Q: The target is a nuclear transport factor 2 family protein from Actinomycetes, possibly a single domain of it.

Target sequence: MVSPSGEAVTEATFAEVQRVLVAYARAIDTKDWDLFTGLFDPDCAMTTALGTVNGAQALSRHMAVLHAPLDSSTHQITNIHVVEQQGGVTAHSYLDALLVRADHPRGPFFRVVGFYDDELRRAEHGMVIVNRRFTAIWREGNPAVLGAPDG

Starting nanobody, numbered sequentially along the chain: QVQLQESGGGLVMTGGSLRLSCAVSGRTSIVRVMAWFRQAPGKEREFVSGMHWETDVTYSADSVKDRFTISRDKTKNTVYLQMNSLKPEDTAVYYCAARRYYTPWWGFDEDDFDYWGQGTQVTVSS

This is the structural model for those sequences.
Amino acid sequence: MVSPSGEAVTEATFAEVQRVLVAYARAIDTKDWDLFTGLFDPDCAMTTALGTVNGAQALSRHMAVLHAPLDSSTHQITNIHVVEQQGGVTAHSYLDALLVRADHPRGPFFRVVGFYDDELRRAEHGMVIVNRRFTAIWREGNPAVLGAPDG
Amino acid sequence: QVQLQESGGGLVMTGGSLRLSCAVSGRTSIVRVMAWFRQAPGKEREFVSGMHWETDVTYSADSVKDRFTISRDKTKNTVYLQMNSLKPEDTAVYYCAARRYYTPWWGFDEDDFDYWGQGTQVTVSS
């Protein structure tokens, strides 16, 4: 929920959150797992329908393994809504991710659409994600692009 | 391609423990997710616990997360389910299952699993 006052602090906080979310997408899409890890609190949690992964290092390893078989990906994060209250920062955003393995015999594309709900805090070197929930809304295409190569 | 064989089932008293084993053989390099499911008489098969084959990240259904632990022995290609504080409600056939890909955004839908063992009976008596 964005403050209606239009304060400069509110705009600055939005820019800080946008920077984190843009960097998150770039880190995954370039497979820069050091950049990825630095966007999260060391003791962060990420929750999906499968459950919760605890810790930035564990999350980074998990995401690296997930994305390793892909030729490319794009993560588009949009419709960012930021709320700041009592020094706490939360954000809600939309994810549209396209995952690609170009020569997969069952088709090259897998798409995931959903929402992120994030809790963030300011740390010494910038804003970091402390808690993230991903809510999946739609998937389509060939999820086997994430699996071992056939043959 | 991938063969799964469960063992370790049997009869146990309420409050007891059992450890199930699932031997994984064949083309094990294509396995990404291992899971345990169970089916009680007259009920649908339900997810119990699962793990990512490479990272050892684990997941458990809320009903068992305090009592059951999934693990693996990397040297033996074997997955385990340690079941503690067993209740009569845990009586079921337990199945080991494997999936060729990892989609962390959706839960453990049995329809996403390509390979299944034949199951092992666990009976918890009062």

A: Every structure and binding effect discussed here is predicted by computer, and none is measured in a laboratory.

Q: What happens with valine in place of the binder's Trp105?

A: The mutant is predicted to bind worse than the starting design, which remains the current lead. Trp105, in CDR3, nestles among the target's Leu66, Leu99, Val112, Phe134 and Leu146. Valine yields no reliable model of the complex. It is hydrophobic too, but probably too short to span this pocket.

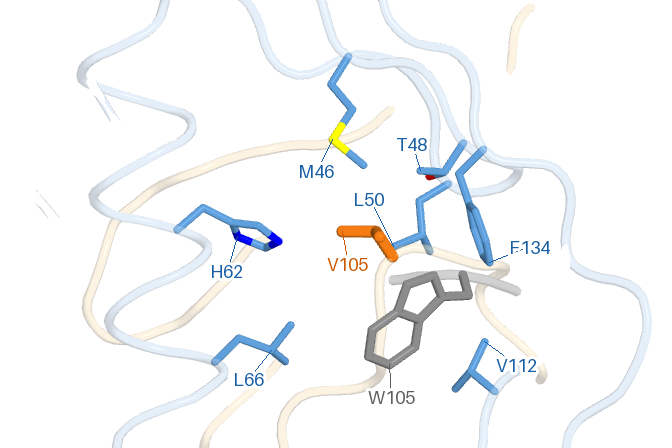
Valine in place of Trp105 near the target's Leu66, Val112 and Phe134, with the old side chain gray, the new one orange and target residues blue. Dashes in these pictures mark polar contacts in a single prediction; the text goes by what most predictions agree on, which may be fewer bonds.

Q: And serine in place of Asp112, also in CDR3?

A: That is predicted to be deleterious. The binder's Asp112 forms a salt bridge with the target's Arg139, and with serine the pose becomes uncertain. A short, neutral side chain cannot supply that charge pairing, which may help position the loop.

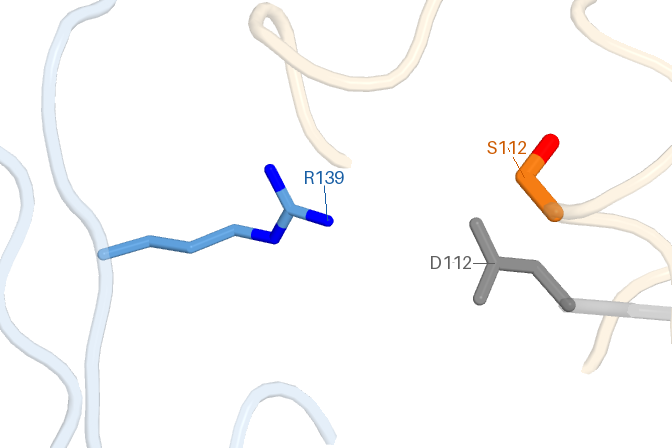
Serine in place of Asp112, with the target's Arg139.

Q: What about alanine in place of Tyr102 in CDR3?

A: It is predicted to be roughly neutral, so the lead stays. Tyrosine hydrogen-bonds to the target's His62 and rests against both it and Leu66. Alanine keeps only Leu66, which the binder's Trp105 stops touching. Possibly CDR2 compensates: Thr55 gains a hydrogen bond to His62, and Val57 meets the target's Val53 and His62.

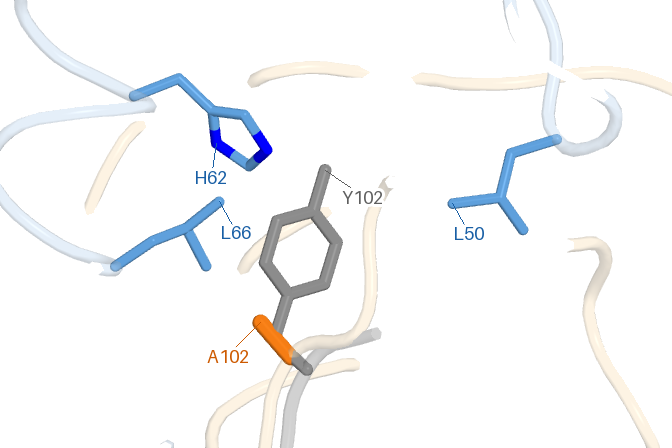
Alanine in place of Tyr102, with the target's Leu50, His62 and Leu66.

Q: Suppose asparagine goes in place of both Tyr101 and Tyr102?

A: This mutant is inferior by the score. The binder's Tyr101 lies against the target's helical Pro143, Ala144 and Leu146, while Tyr102 covers His62 and Leu66. With both replaced, no dependable pose emerges. Small polar amides plausibly cover these surfaces poorly, though the effects of the two changes cannot be separated.

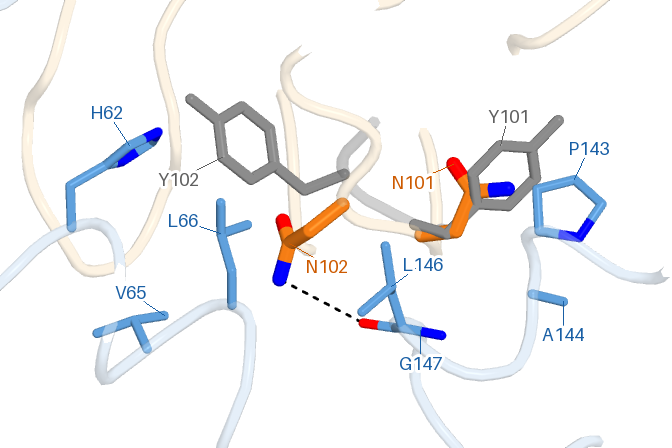
Asparagine in place of Tyr101 and Tyr102, with the target's His62, Leu66, Pro143, Ala144 and Leu146.

Q: How does lysine in place of CDR3's Trp106 fare?

A: Predicted affinity is lower. Tryptophan sits on the target's strand residues Ala136, Trp138 and Arg139, whereas the lysine mutant cannot be placed with confidence. The likely trouble is losing a flat ring while bringing a positive charge close to arginine.

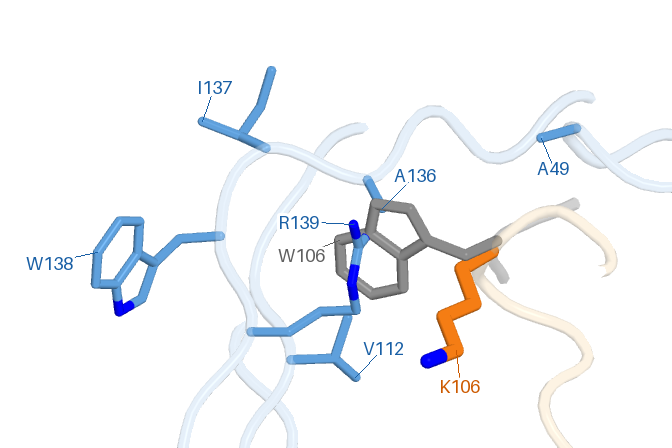
Lysine in place of Trp106, with the target's Ala136, Trp138 and Arg139.

Q: And phenylalanine in place of the neighboring Gly107?

A: Predicted affinity is about the same, and the change is not kept. Glycine only grazes the target's Ala49 and Leu50, while phenylalanine reaches Val112, Ala136 and Arg139 in a shifted pose. The binder gains contacts elsewhere, including a backbone hydrogen bond from Ser60 to the target's Leu50. However, its Pro104 loses a hydrogen bond to Thr48, and both Pro104 and Tyr102 leave Leu66. Gains and losses seem to cancel.

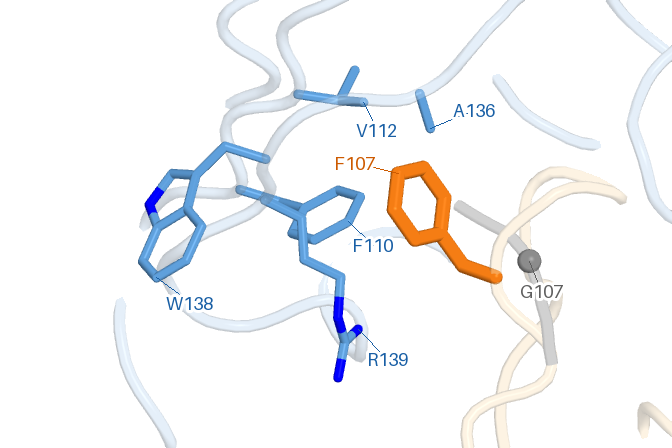
Phenylalanine in place of Gly107 near the target's Val112, Ala136 and Arg139, with the old binder laid onto the new pose.

Q: What does glutamate in place of Arg100 in CDR3 do?

A: It is predicted to be beneficial, and this mutant becomes the current lead. The arginine hardly reaches the target's Gly147 and Ala148. Glutamate forms a salt bridge with Arg106 in a target loop, so the charge reversal probably turns repulsion into attraction. The binder's Trp106 also picks up the target's Val112.

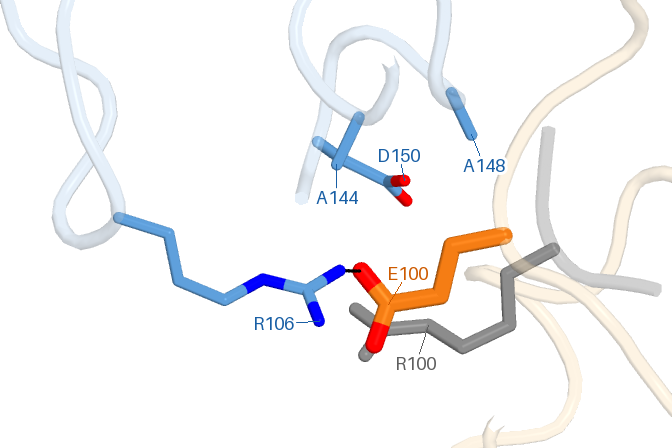
Glutamate in place of Arg100, with the target's Arg106 and Ala148.

Q: On that lead, what about phenylalanine in place of Trp106?

A: The mutant is predicted to bind far better and takes over as lead. Phenylalanine gives up the target's Phe110 but retains Val112, Ala136, Trp138 and Arg139. Meanwhile the backbone of the binder's Pro104 gains hydrogen bonds to the backbone of the target's Ala49 and Leu50. The smaller ring may let CDR3 settle more closely while still covering the nonpolar patch.

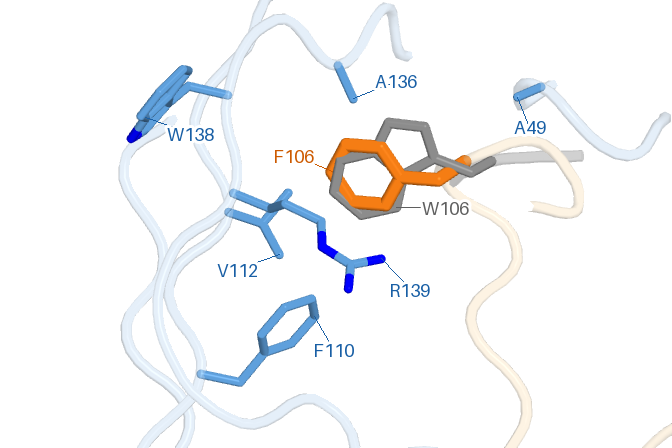
Phenylalanine in place of Trp106, with the target's Phe110, Val112, Ala136, Trp138 and Arg139.

Q: What comes of asparagine in place of Tyr102 alone?

A: Predicted affinity is far lower. In the current lead, tyrosine leans on the target's Leu50 and His62, but asparagine touches only Leu66. Despite small gains elsewhere, the binder's Pro104 loses its backbone bond to Ala49, and Trp105 loses the target's Val112. Since alanine is tolerated in the starting design, size alone is an unlikely explanation. A polar amide may suit this spot poorly, or the newer pose may depend more on the ring.

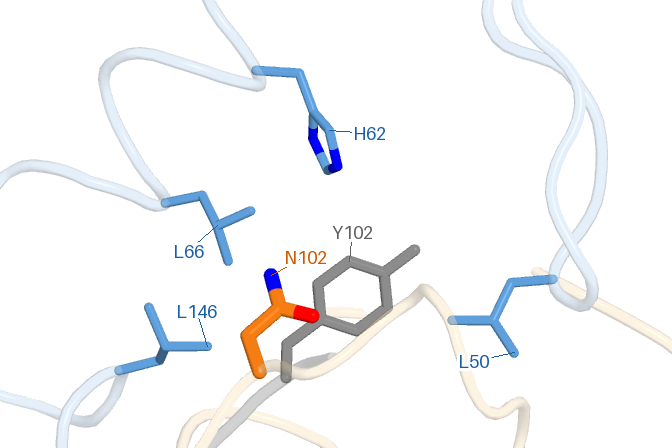
Asparagine in place of Tyr102, with the target's Leu50, His62 and Leu66.

Q: And leucine in place of Tyr101?

A: By the score, it is far inferior to the lead. Tyrosine covers the target's Pro143, Ala144 and Leu146, and leucine leaves the complex without a trustworthy pose. Hydrophobicity alone appears insufficient, perhaps because a flat ring lies better against proline.

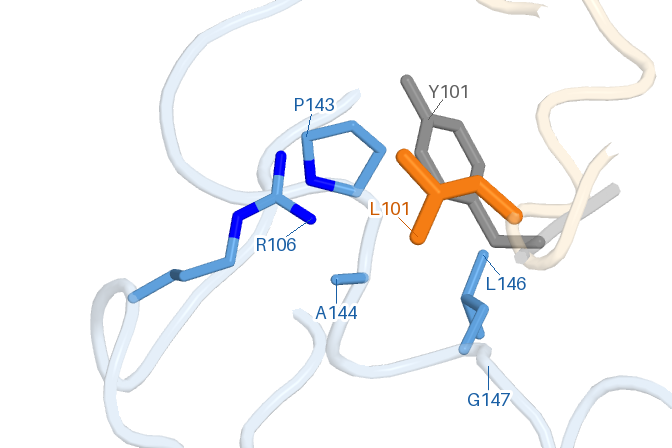
Leucine in place of Tyr101, with the target's Pro143, Ala144 and Leu146.

Q: How about phenylalanine in place of Trp105?

A: That is predicted to be strongly deleterious. Tryptophan here touches the target's Leu66, Leu99, Phe110, Val112, Phe134 and Leu146. Phenylalanine holds on to just Val112 and Phe134, and the binder's Pro104 loses its backbone bond to Leu50. Together with the valine result, this suggests that the pocket needs tryptophan's full bulk.

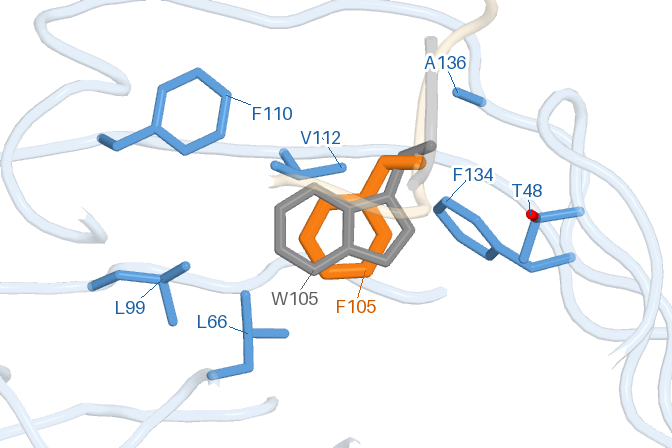
Phenylalanine in place of Trp105, with the target's Leu66, Leu99, Phe110, Val112 and Phe134.

Q: What if tryptophan goes in place of Tyr59 in CDR2, and proline in place of Gly107?

A: The mutant is superior by the score, and both changes pass into the current lead. Tryptophan keeps tyrosine's contact with the target's Leu50 and adds a hydrogen bond to its backbone. Proline rests on the target's Ala49, which glycine only brushes, and may stiffen CDR3. Either change, or both, could be responsible.

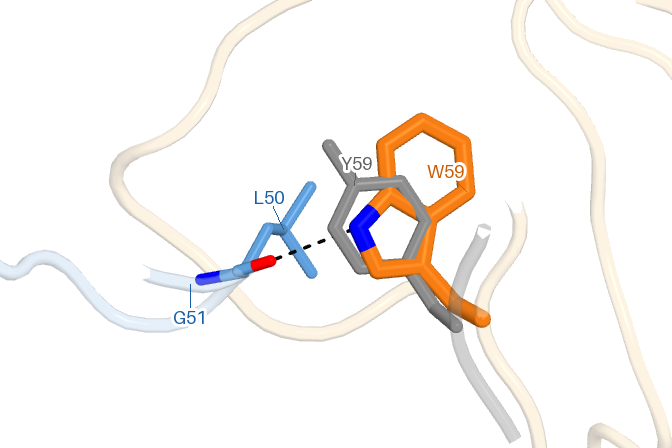
Tryptophan in place of Tyr59, with the target's Leu50 and Gly51.

Q: What follows from serine in place of Phe106?

A: It is predicted to bind far worse. Serine hydrogen-bonds to the target's Arg139 but forfeits the ring's packing against Val112, Ala136, Trp138 and Arg139. CDR2 gains contacts with the target's His62 and Val65, yet the binder's Trp59 and Pro104 lose their bonds to the backbone of the Ala49–Leu50 loop. As with lysine, a polar side chain seems a poor substitute for a ring.

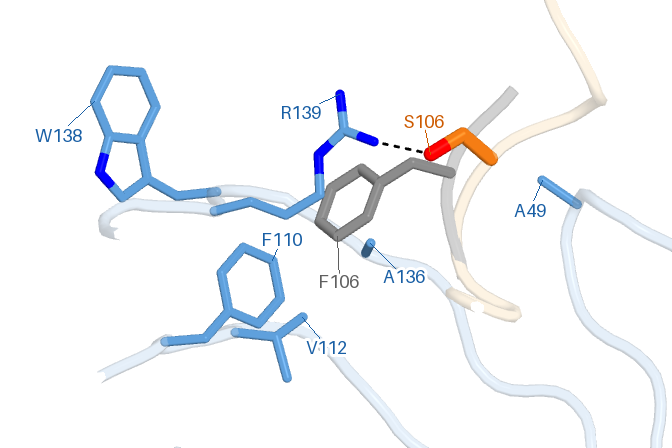
Serine in place of Phe106, with the target's Val112, Ala136, Trp138 and Arg139.

Q: And isoleucine in place of Trp59, with tyrosine in place of CDR3's Pro104?

A: Predicted affinity is much lower. Isoleucine still touches the target's Leu50 but lacks the hydrogen bond. Tyrosine reaches Leu99, Val112 and Leu146 and hydrogen-bonds to His67 and His75, giving up proline's backbone bonds to Thr48, Ala49 and Leu50. The pose shifts, the binder's Glu100 loses its salt bridge, and Trp105 leaves Leu66 and Leu99. Tyrosine may be competing for Trp105's pocket, although neither change can be blamed alone.

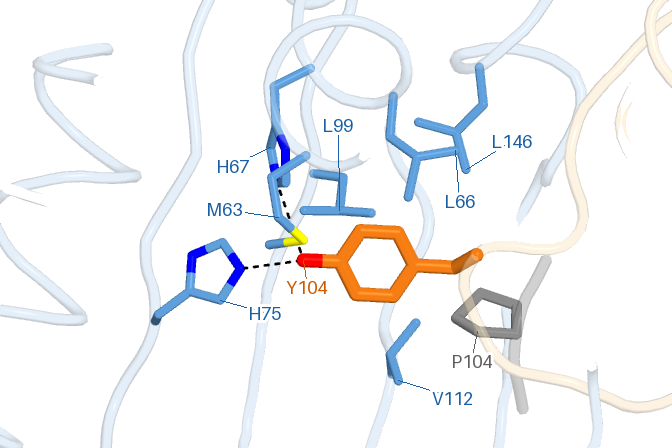
Tyrosine in place of Pro104 near the target's His67, His75, Leu99 and Val112, with the old binder laid onto the new pose.

Q: What about serine in place of Pro104?

A: The change is predicted to be deleterious. Serine preserves the backbone bonds to the target's Thr48, Ala49 and Leu50 and adds a side-chain bond to Thr48, but loses contact with Leu66. Proline's nonpolar ring and rigidity are probably worth more than the extra bond.

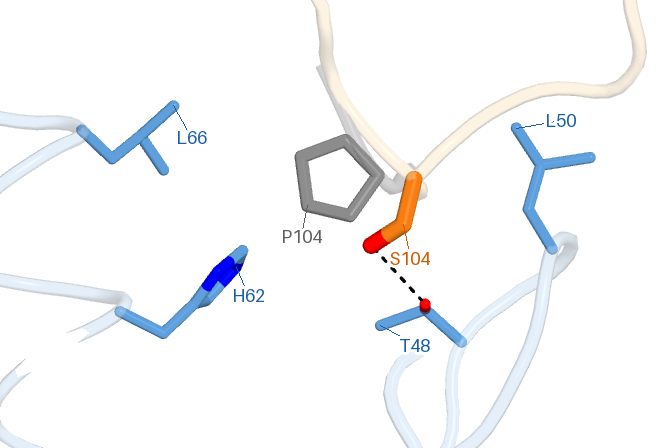
Serine in place of Pro104, with the target's Thr48, Leu50 and Leu66.

Q: Which design is best overall?

A: The one carrying Trp59, Glu100, Phe106 and Pro107. It is predicted to bind far better than the starting design, with a confidently modelled interface.

Final sequence: QVQLQESGGGLVMTGGSLRLSCAVSGRTSIVRVMAWFRQAPGKEREFVSGMHWETDVTWSADSVKDRFTISRDKTKNTVYLQMNSLKPEDTAVYYCAAREYYTPWFPFDEDDFDYWGQGTQVTVSS

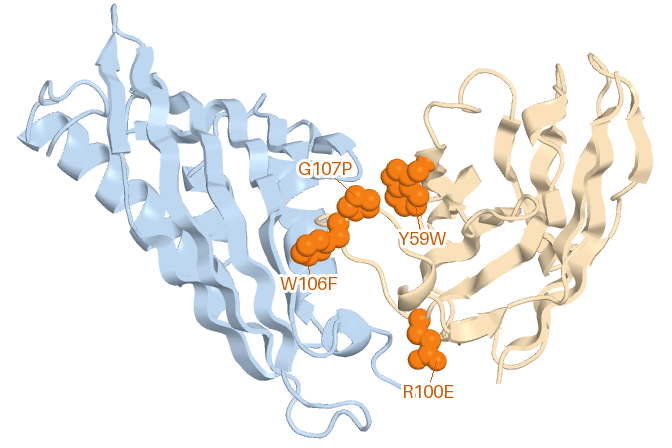
The whole final complex, with the target pale blue, the binder pale orange and side chains that differ from the start as orange spheres.

Q: What does this target want from a binder?

A: The predictions favor an interface carried by CDR3, with a ring size suited to each site. That means tryptophan at 105 for the hydrophobic pocket, phenylalanine at 106 over the target's Ala136 and Trp138, and tyrosine at 101 against Pro143. Tyrosine is also the safer choice at 102, beside His62.

Proline is favored at 104, where it touches the target's Leu66 while its backbone bonds to Thr48, Ala49 and Leu50. The binder's Trp59 and Pro107 engage the same stretch and are supported only as a pair. Acidic side chains at 100 and 112 complement the target's Arg106 and Arg139.

The predictions argue against shrinking 105, putting leucine at 101, removing the charge at 112, or placing polar side chains at 102, 104 or 106. They also discourage chasing new contacts at the expense of the backbone bonds to the target's Thr48, Ala49 and Leu50.